# Reading a nanobody interface with an Mth938-like domain-containing protein

The starting design was a 122-residue nanobody, modelled with its three binding loops against helices and neighbouring loops of an Mth938-like domain-containing protein. Every structure and effect described here was computed, not measured.

Target sequence: MNTGIEIREAHFPGRAPIDAYGNGGFRFAEMSHRGSLLCLPSGVHGWEPAQPPLLTVNDLELILEQASDIEILLVGTGMDLRRIPEDVKAILREHRITSDPMSTGAAVRTYNVLLAEDRAVAAALIAVE

Starting nanobody: QVQLQESGGGLVQAGGSLRLSCAASGNISNIIRMGWYRQAPGKERELVAGILLERYPKYADSVKGRFTISRDNAKNTVYLQMNSLKPEDTAVYYCAVKLPRPRGSTRRLVYWGQGTQVTVSS

The two are predicted to dock like this:
């Protein structure tokens, strides 16, 4: 039965470390993706960041749906640090998700470390060069 | 568990108005989205309007400007104000709520009401 509920499929079901980044994309799970990524417990999803608020309403719904498995959301904001809108941070905090903005490279490295430690981490990664 | 009770459906002339209500009860403290879907005979169920948290309404293109979704946190109730109704709006309207998945689960938690009939005569 078609429920009419919007379904957002992942490029890769489940979690994977990010093996490389650059040239406008990422490599993970022996795959390449051109563009930005939203790395969630549900999978590694393609992402179209908004200018502000980086996360769209659809992105927030997908994240909040999985909030029980996310303690920290790393936000790789590109080459330079950019702030997360305060209302987005407040919403995430209400659902016990700490948001931590940084450069995309720092976010990838931190994500891989926390994932290897089996931490409840997610990442929203803006693609660079 | 979550229980949903729809009300406010009925028969109305084209151009008229109806207000649907859906009251949620049970384990409802962390509902992230409430919304309305509809299904006409022979058609697939489609989104009419949804509201994320209490802040971000979303509407199907066919109802924008005519329908308004709102949520009353104190009553855990979502409303759909339907104005300028058309025969094409005739359908069974279903309330739905989405909760976060339990830790470690891959199963989406969506609860549905039983539906309320809306009939718009020409």
């Amino acid at each position: 039965m078609n429920t009419g509920i919007e379904i957002r499929e992942a490029h890769f079901p489940g979690r994977a470390p990010i093996d490389a980044y650059g040239n406008g994309g990422f490599r993970f799970a022996e795959m390449s993706h051109r563009g930005s990524l939203l790395c969630l417990p549900s999978g590694v999803h393609g992402w179209e960041p908004a200018q502000p608020p980086l996360l769209t309403v659809n992105d927030l719904e997908l994240i909040l749906e999985q909030a029980s498995d996310i303690e920290i959301l790393l936000v790789g904001t590109g080459m330079d640090l950019r702030r997360i809108p305060e209302d987005v941070k407040a919403i995430l905090r209400e659902h016990r998700i700490t948001s931590d903005p940084m450069s995309t490279g720092a976010a990838v490295r931190t994500y891989n470390v926390l994932l290897a430690e089996d931490r409840a981490v997610a990442a929203a990664l803006i693609a660079v060069e | 568990q979550v229980q949903l009770q729809e009300s406010g459906g009925g028969l109305v002339q084209a151009g008229g108005s109806l207000r649907l209500s859906c009251a949620a009860s049970g384990n409802i403290s962390n509902i992230i989205r409430m919304g309305w879907y509809r299904q006409a005979p022979g058609k697939e169920r489609e989104l009419v309007a949804g509201i994320l948290l209490e802040r971000y309404p979303k509407y199907a293109d066919s109802v924008k400007g005519r329908f308004t979704i709102s949520r009353d946190n104190a009553k855990n109730t979502v409303y759909l104000q339907m104005n300028s109704l058309k025969p094409e709006d005739t359908a069974v309207y279903y309330c739905a709520v989405k909760l976060p998945r339990p830790r470690g689960s891959t199963r989406r938690l969506v609860y549905w009401g039983q539906g309320t009939q809306v009939t718009v005569s020409s």

Numbering runs sequentially along each chain and follows no antibody scheme. In CDR1, Ile32 lay against the target's Leu64 and Glu65, while Arg33 paired with target Glu61. CDR2 covered the target's hydrophobic Val57, Leu64 and Ile91. CDR3 brought Lys98, Arg101 and Arg108 to the acidic stretch from target Glu61 to Asp69, and a few framework residues met the target near its N terminus.

Each variant carried one replacement and was compared with the reference, meaning the best design up to that point.

## CDR1 and CDR2 around the target's Leu64

Here is what I32Q did to this binder: it sharply lowered predicted affinity. The CDR1 isoleucine had rested on the target's Leu64 and Glu65, and with glutamine the nanobody could not be placed reliably. There were thus no new contacts to interpret, but a polar amide was plausibly a poor substitute for hydrocarbon beside a leucine. Ile32 was kept.

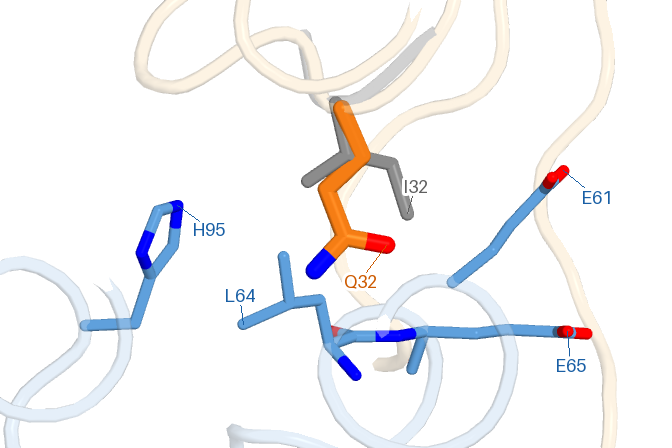
I32Q laid onto the earlier design's pose, with the old side chain gray, the new one orange, and target Glu61, Leu64, Glu65 and His95 blue. Only one of the repeated predictions is pictured each time, with dashes for its possible hydrogen bonds; the text goes by what most predictions agree on, which may be fewer bonds.

Given L53G, predicted binding to the target rose. The CDR2 leucine had leaned on target Leu64, whereas glycine only grazed target Ile91. Its neighbours gained contacts: binder Leu52 reached target Ile91, and binder Tyr56 met target Leu60 and hydrogen-bonded to target Asp87. Meanwhile, binder Arg55 let go of the target's Ile91 and Glu94, and binder Arg103 lost its hydrogen bond to the backbone of target Ser68.

Glycine has no side chain and permits unusual backbone angles, so it may have let the loop settle more favorably. This variant became the reference.

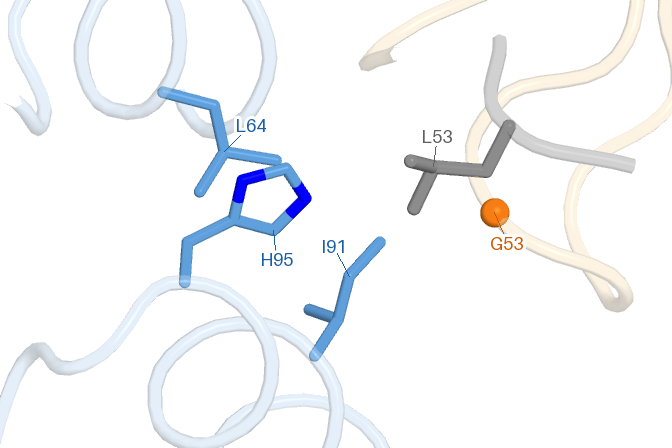
L53G beside target Leu64, Ile91 and His95.

## CDR3 along the acidic stretch

K98A weakened predicted binding to the target. The binder's lysine had formed salt bridges with target Glu61 and Glu65, while alanine made no lasting contact. A long, positively charged side chain can reach glutamates a helical turn apart, and losing that pairing was the likely cost. The reference kept Lys98.

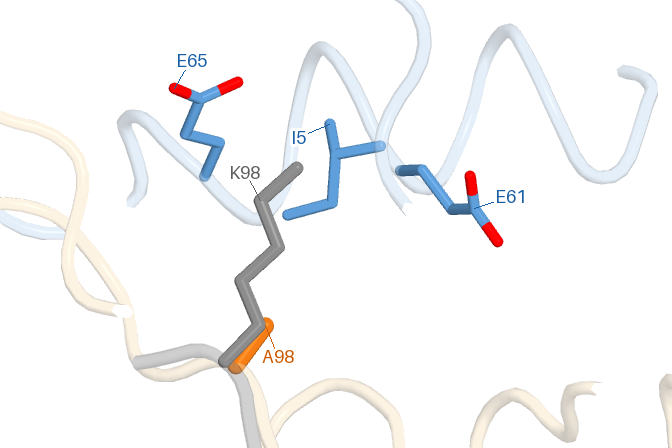
K98A with target Ile5, Glu61 and Glu65.

R108F, within the binder's CDR3, disfavored binding in the prediction. Arginine had made a salt bridge with target Glu65, and phenylalanine lay against the same residue without offering a charge. The bulky ring apparently brought too little to make up for what was removed, and it was not carried forward.

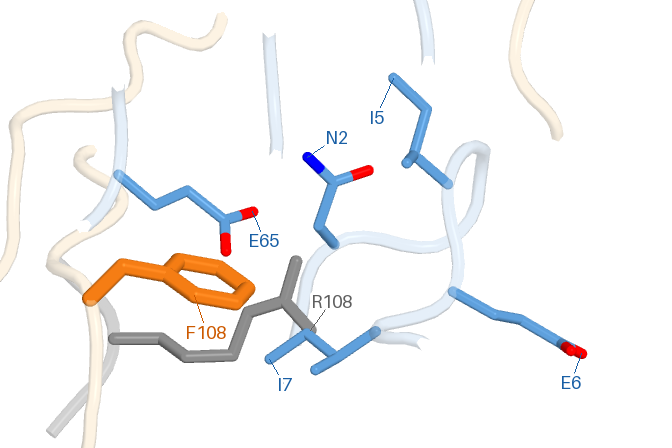
R108F with target Asn2, Ile5, Glu6, Ile7 and Glu65.

Introduced into this binder, R103P was a setback for modelled binding. In the reference, this arginine only brushed the target's Ser68 and Asp69, and proline actually sat more firmly against Ser68. The contacts therefore did not explain the loss. Proline may have constrained the loop unhelpfully or removed useful charge near an acidic surface. Arg103 stayed.

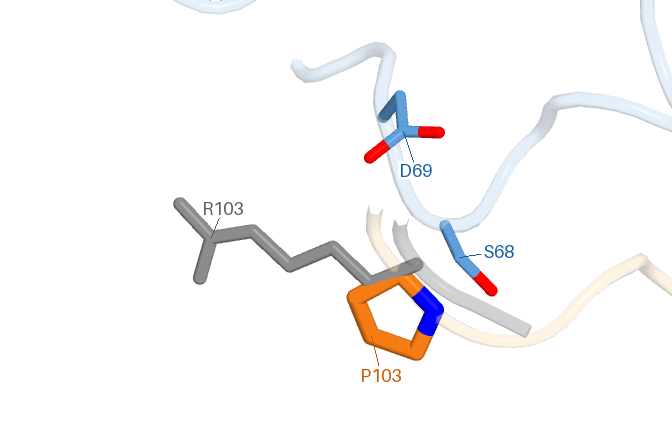
R103P next to target Ser68 and Asp69.

## CDR1 and CDR2 along the target's Asp87 to His95

The effect of N30F on this binder was to lower predicted affinity. The CDR1 asparagine had been at the fringe of the target's Glu94 and His95. Phenylalanine settled against His95, and binder Arg103 regained its hydrogen bond to the backbone of target Ser68. These gains left the decline unexplained, a reminder that added contact need not improve a design. Asn30 was retained.

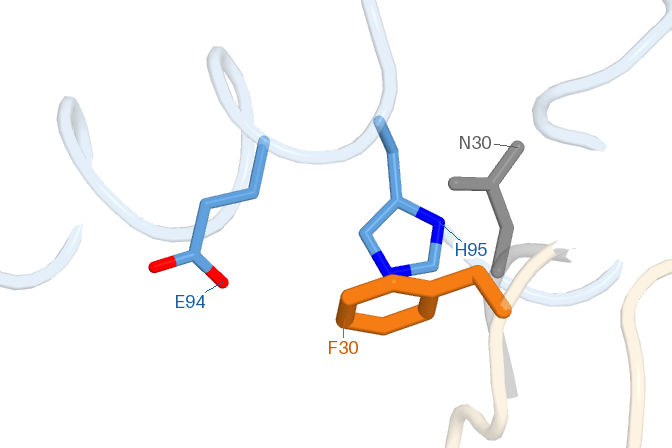
N30F near target Glu94 and His95.

With Y56F, computed binding to the target rose. The CDR2 tyrosine had contacted the target's Val57, Leu60 and Ile91 and hydrogen-bonded to its Asp87. Phenylalanine gave up that bond, kept the hydrophobic contacts and extended its packing to target Asp87 and Val88. Nearby, binder Lys58 gained a hydrogen bond to target Asn58, while binder Leu52 lost contact with target Ile91.

A hydroxyl is costly to bury unless its partner is well placed, so removing it probably let the ring fit this largely nonpolar patch better. The new reference carried L53G and Y56F.

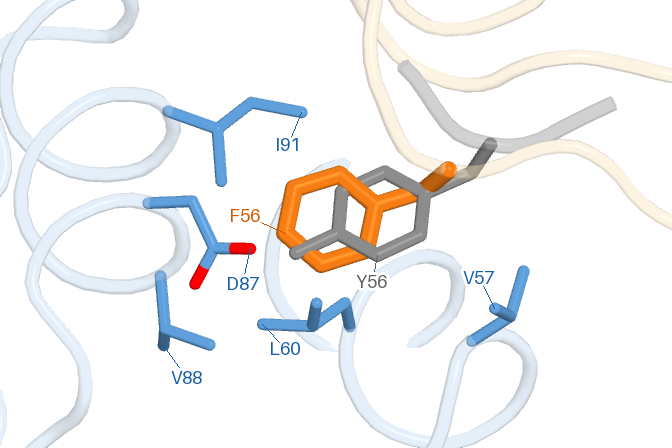
Y56F among target Val57, Leu60, Asp87, Val88 and Ile91.

## The CDR3 backbone near the target's Glu65 and Asp69

G104A left predicted binding essentially unchanged. Both glycine and alanine hydrogen-bonded to target Asp69 through the binder's backbone. Such a bond needs no particular side chain, and the added methyl group seemed neither to help nor to obstruct. The reference kept Gly104.

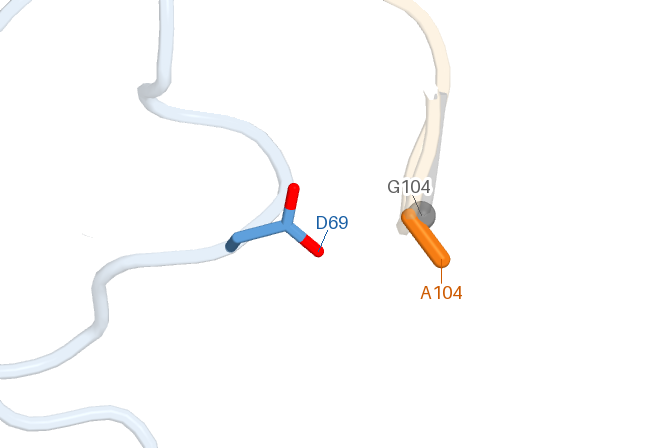
G104A beside target Asp69.

R108P, within CDR3, favored binding in the prediction. The salt bridge to target Glu65 gave way to proline resting against that residue. Elsewhere, binder Arg101 formed a salt bridge with target Asp69, which lost its bond to the backbone of binder Gly104. Binder Lys58 gained contact with target Val57 and a salt bridge with target Glu61.

Phenylalanine at position 108 had also traded the salt bridge for packing and had fared worse, although in an earlier reference. Touching Glu65 was therefore unlikely to be the whole explanation. Proline's restricted backbone may have held the loop in a shape that helped other residues engage. R108P joined L53G and Y56F in the reference.

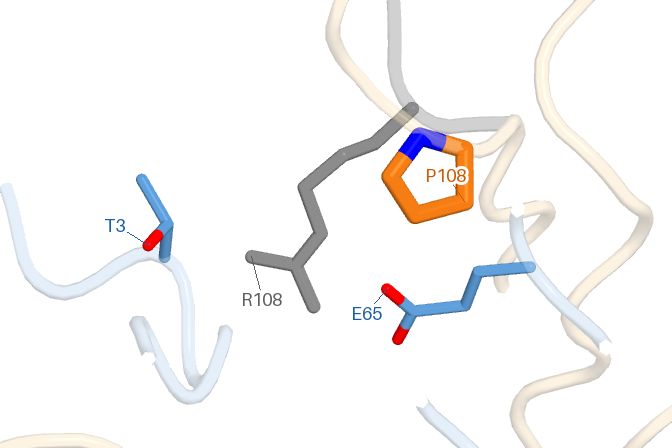
R108P with target Thr3 and Glu65.

## The hydrophobic patch and its rim

Introduced into this reference, F56Y was a large setback for predicted binding. Tyrosine recovered the hydrogen bond to target Asp87, but its packing shrank to target Val57 alone. Binder Leu52 picked up the target's Leu64 and Ile91, while binder Ile32 lost target His95 and binder Lys58 lost its Val57 contact and Glu61 salt bridge.

The penalty was more marked than the earlier gain from Y56F. With Pro108 now present, the interface may have been less able to accommodate the hydroxyl. Phe56 stayed.

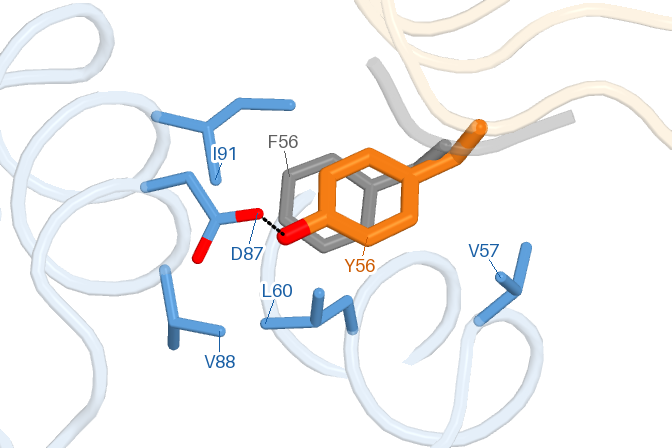
F56Y among target Val57, Leu60, Asp87, Val88 and Ile91.

Here is what I32N did to this binder: it greatly lowered expected affinity. Isoleucine had been in contact with the target's Leu64, Glu65 and His95, and asparagine yielded no trustworthy arrangement of the complex. Amides of different lengths had now fared alike, suggesting that this site needed nonpolar bulk and possibly isoleucine's branched shape. The reference was unchanged.

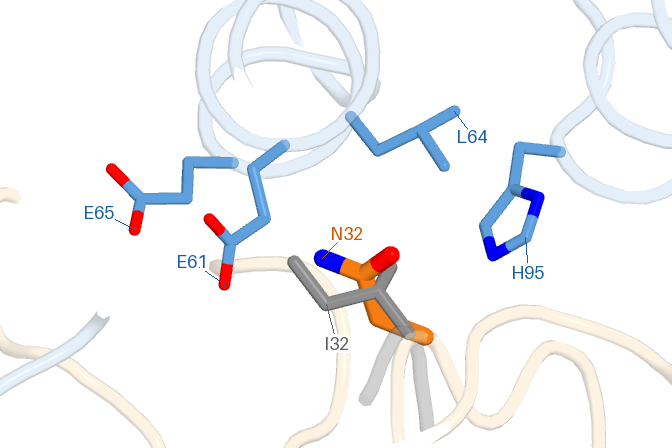
I32N laid onto the earlier design's pose, with target Glu61, Leu64, Glu65 and His95.

Given L52I, modelled binding stayed about level. Like leucine, isoleucine at this CDR2 position lay against the target's Val57, Leu60 and Glu61. It also reached target Ile91, while binder Ile32 lost contact with target His95. The two isomers appeared to cover this surface about equally well, and Leu52 was kept.

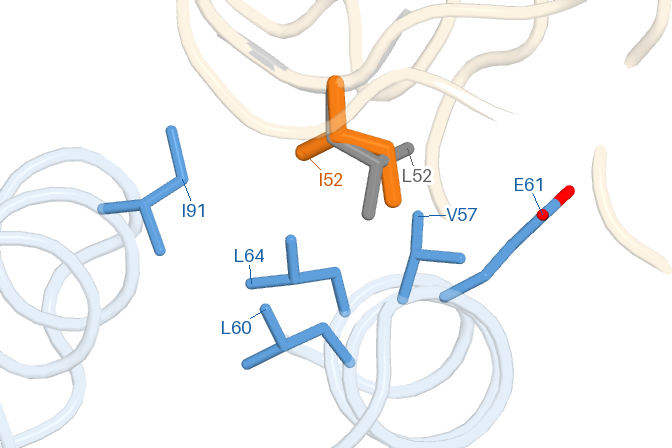
L52I with target Val57, Leu60, Glu61, Leu64 and Ile91.

P100A left computed binding much as it was. The CDR3 proline had rested on target Ala67, whereas alanine only skimmed the target's Leu64, Glu65 and Ala67. Neither that small contact nor the ring's rigidity seemed essential here. With nothing gained, Pro100 remained.

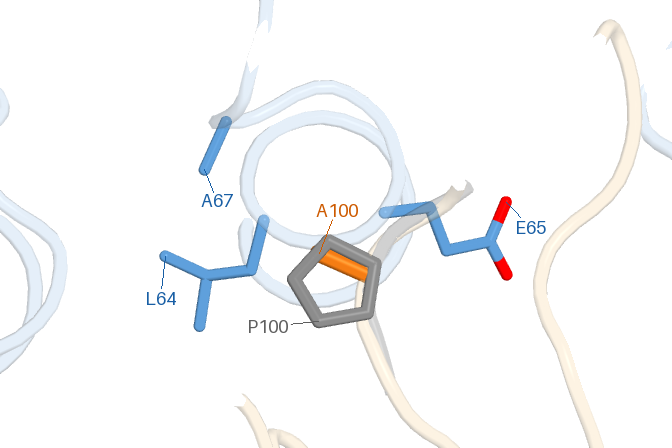
P100A near target Leu64, Glu65 and Ala67.

F56R, within CDR2, was predicted to disfavor binding. Arginine formed a salt bridge with target Asp87 and still touched target Val88, but it lost the ring's contacts with the target's Val57, Leu60 and Ile91. Binder Ile32 also exchanged target His95 for target Glu61. As with tyrosine, a polar bond to Asp87 appeared to be worth less than broad hydrophobic packing, and Phe56 was retained.

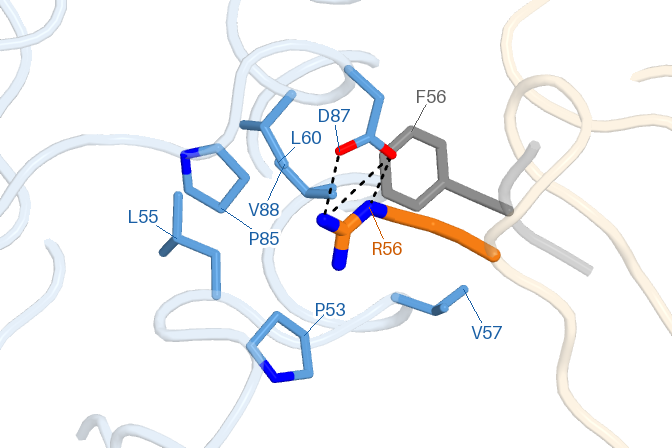
F56R with nearby target residues, including Val57, Leu60, Asp87 and Val88.

Introduced into this binder, R55N was a neutral change for predicted binding. Both side chains made only glancing contact with target Asp87. This CDR2 arginine had already lost its salt bridge to target Glu94 when L53G was adopted, so there was probably little left to lose. The replacement was not carried forward.

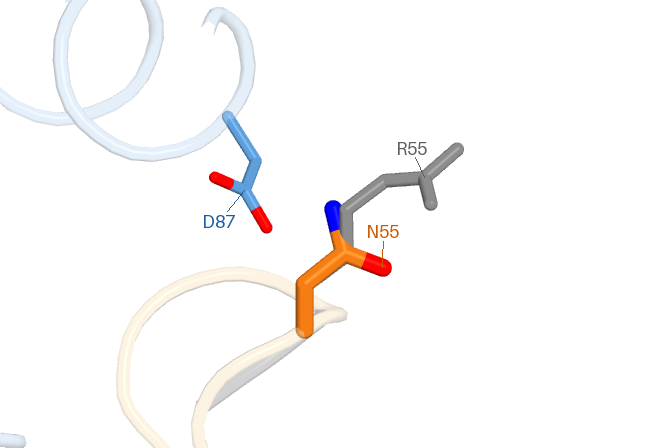
R55N beside target Asp87.

## The interface as a whole

The best design combined L53G, Y56F and R108P. Its predicted binding was far better than that of the starting nanobody, and its interface was modelled with confidence.

Final nanobody: QVQLQESGGGLVQAGGSLRLSCAASGNISNIIRMGWYRQAPGKERELVAGILGERFPKYADSVKGRFTISRDNAKNTVYLQMNSLKPEDTAVYYCAVKLPRPRGSTRPLVYWGQGTQVTVSS

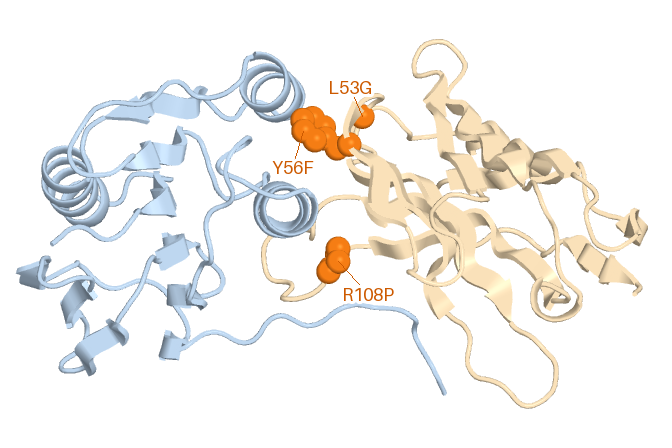
The whole final complex, with the target pale blue, the binder pale orange and the side chains that differ from the start as orange spheres.

The predictions favored a binder that covered the target's helices with nonpolar side chains. Binder Phe56 spanned the target's Val57, Leu60, Val88 and Ile91, and binder Ile32 sat against its Leu64, Glu65 and His95. Leucine or isoleucine served at binder position 52, with glycine preferred to leucine at 53.

Around that patch, the favored design met acidic residues with positive charge. Binder Lys98 bridged target Glu61 and Glu65. Binder Arg33 and Lys58 also paired with Glu61, and binder Arg101 with target Asp69, although these three were never replaced. Proline was preferred at binder position 108, while positions 55, 100 and 104 tolerated the replacements tried.

On the binder, the predictions argued against polar amides at 32, a hydroxyl or positive charge at 56, removal of the lysine at 98, proline at 103, and phenylalanine at 30 or 108. Above all, they favored keeping the hydrophobic patch well covered, even at the price of a polar bond at its edge.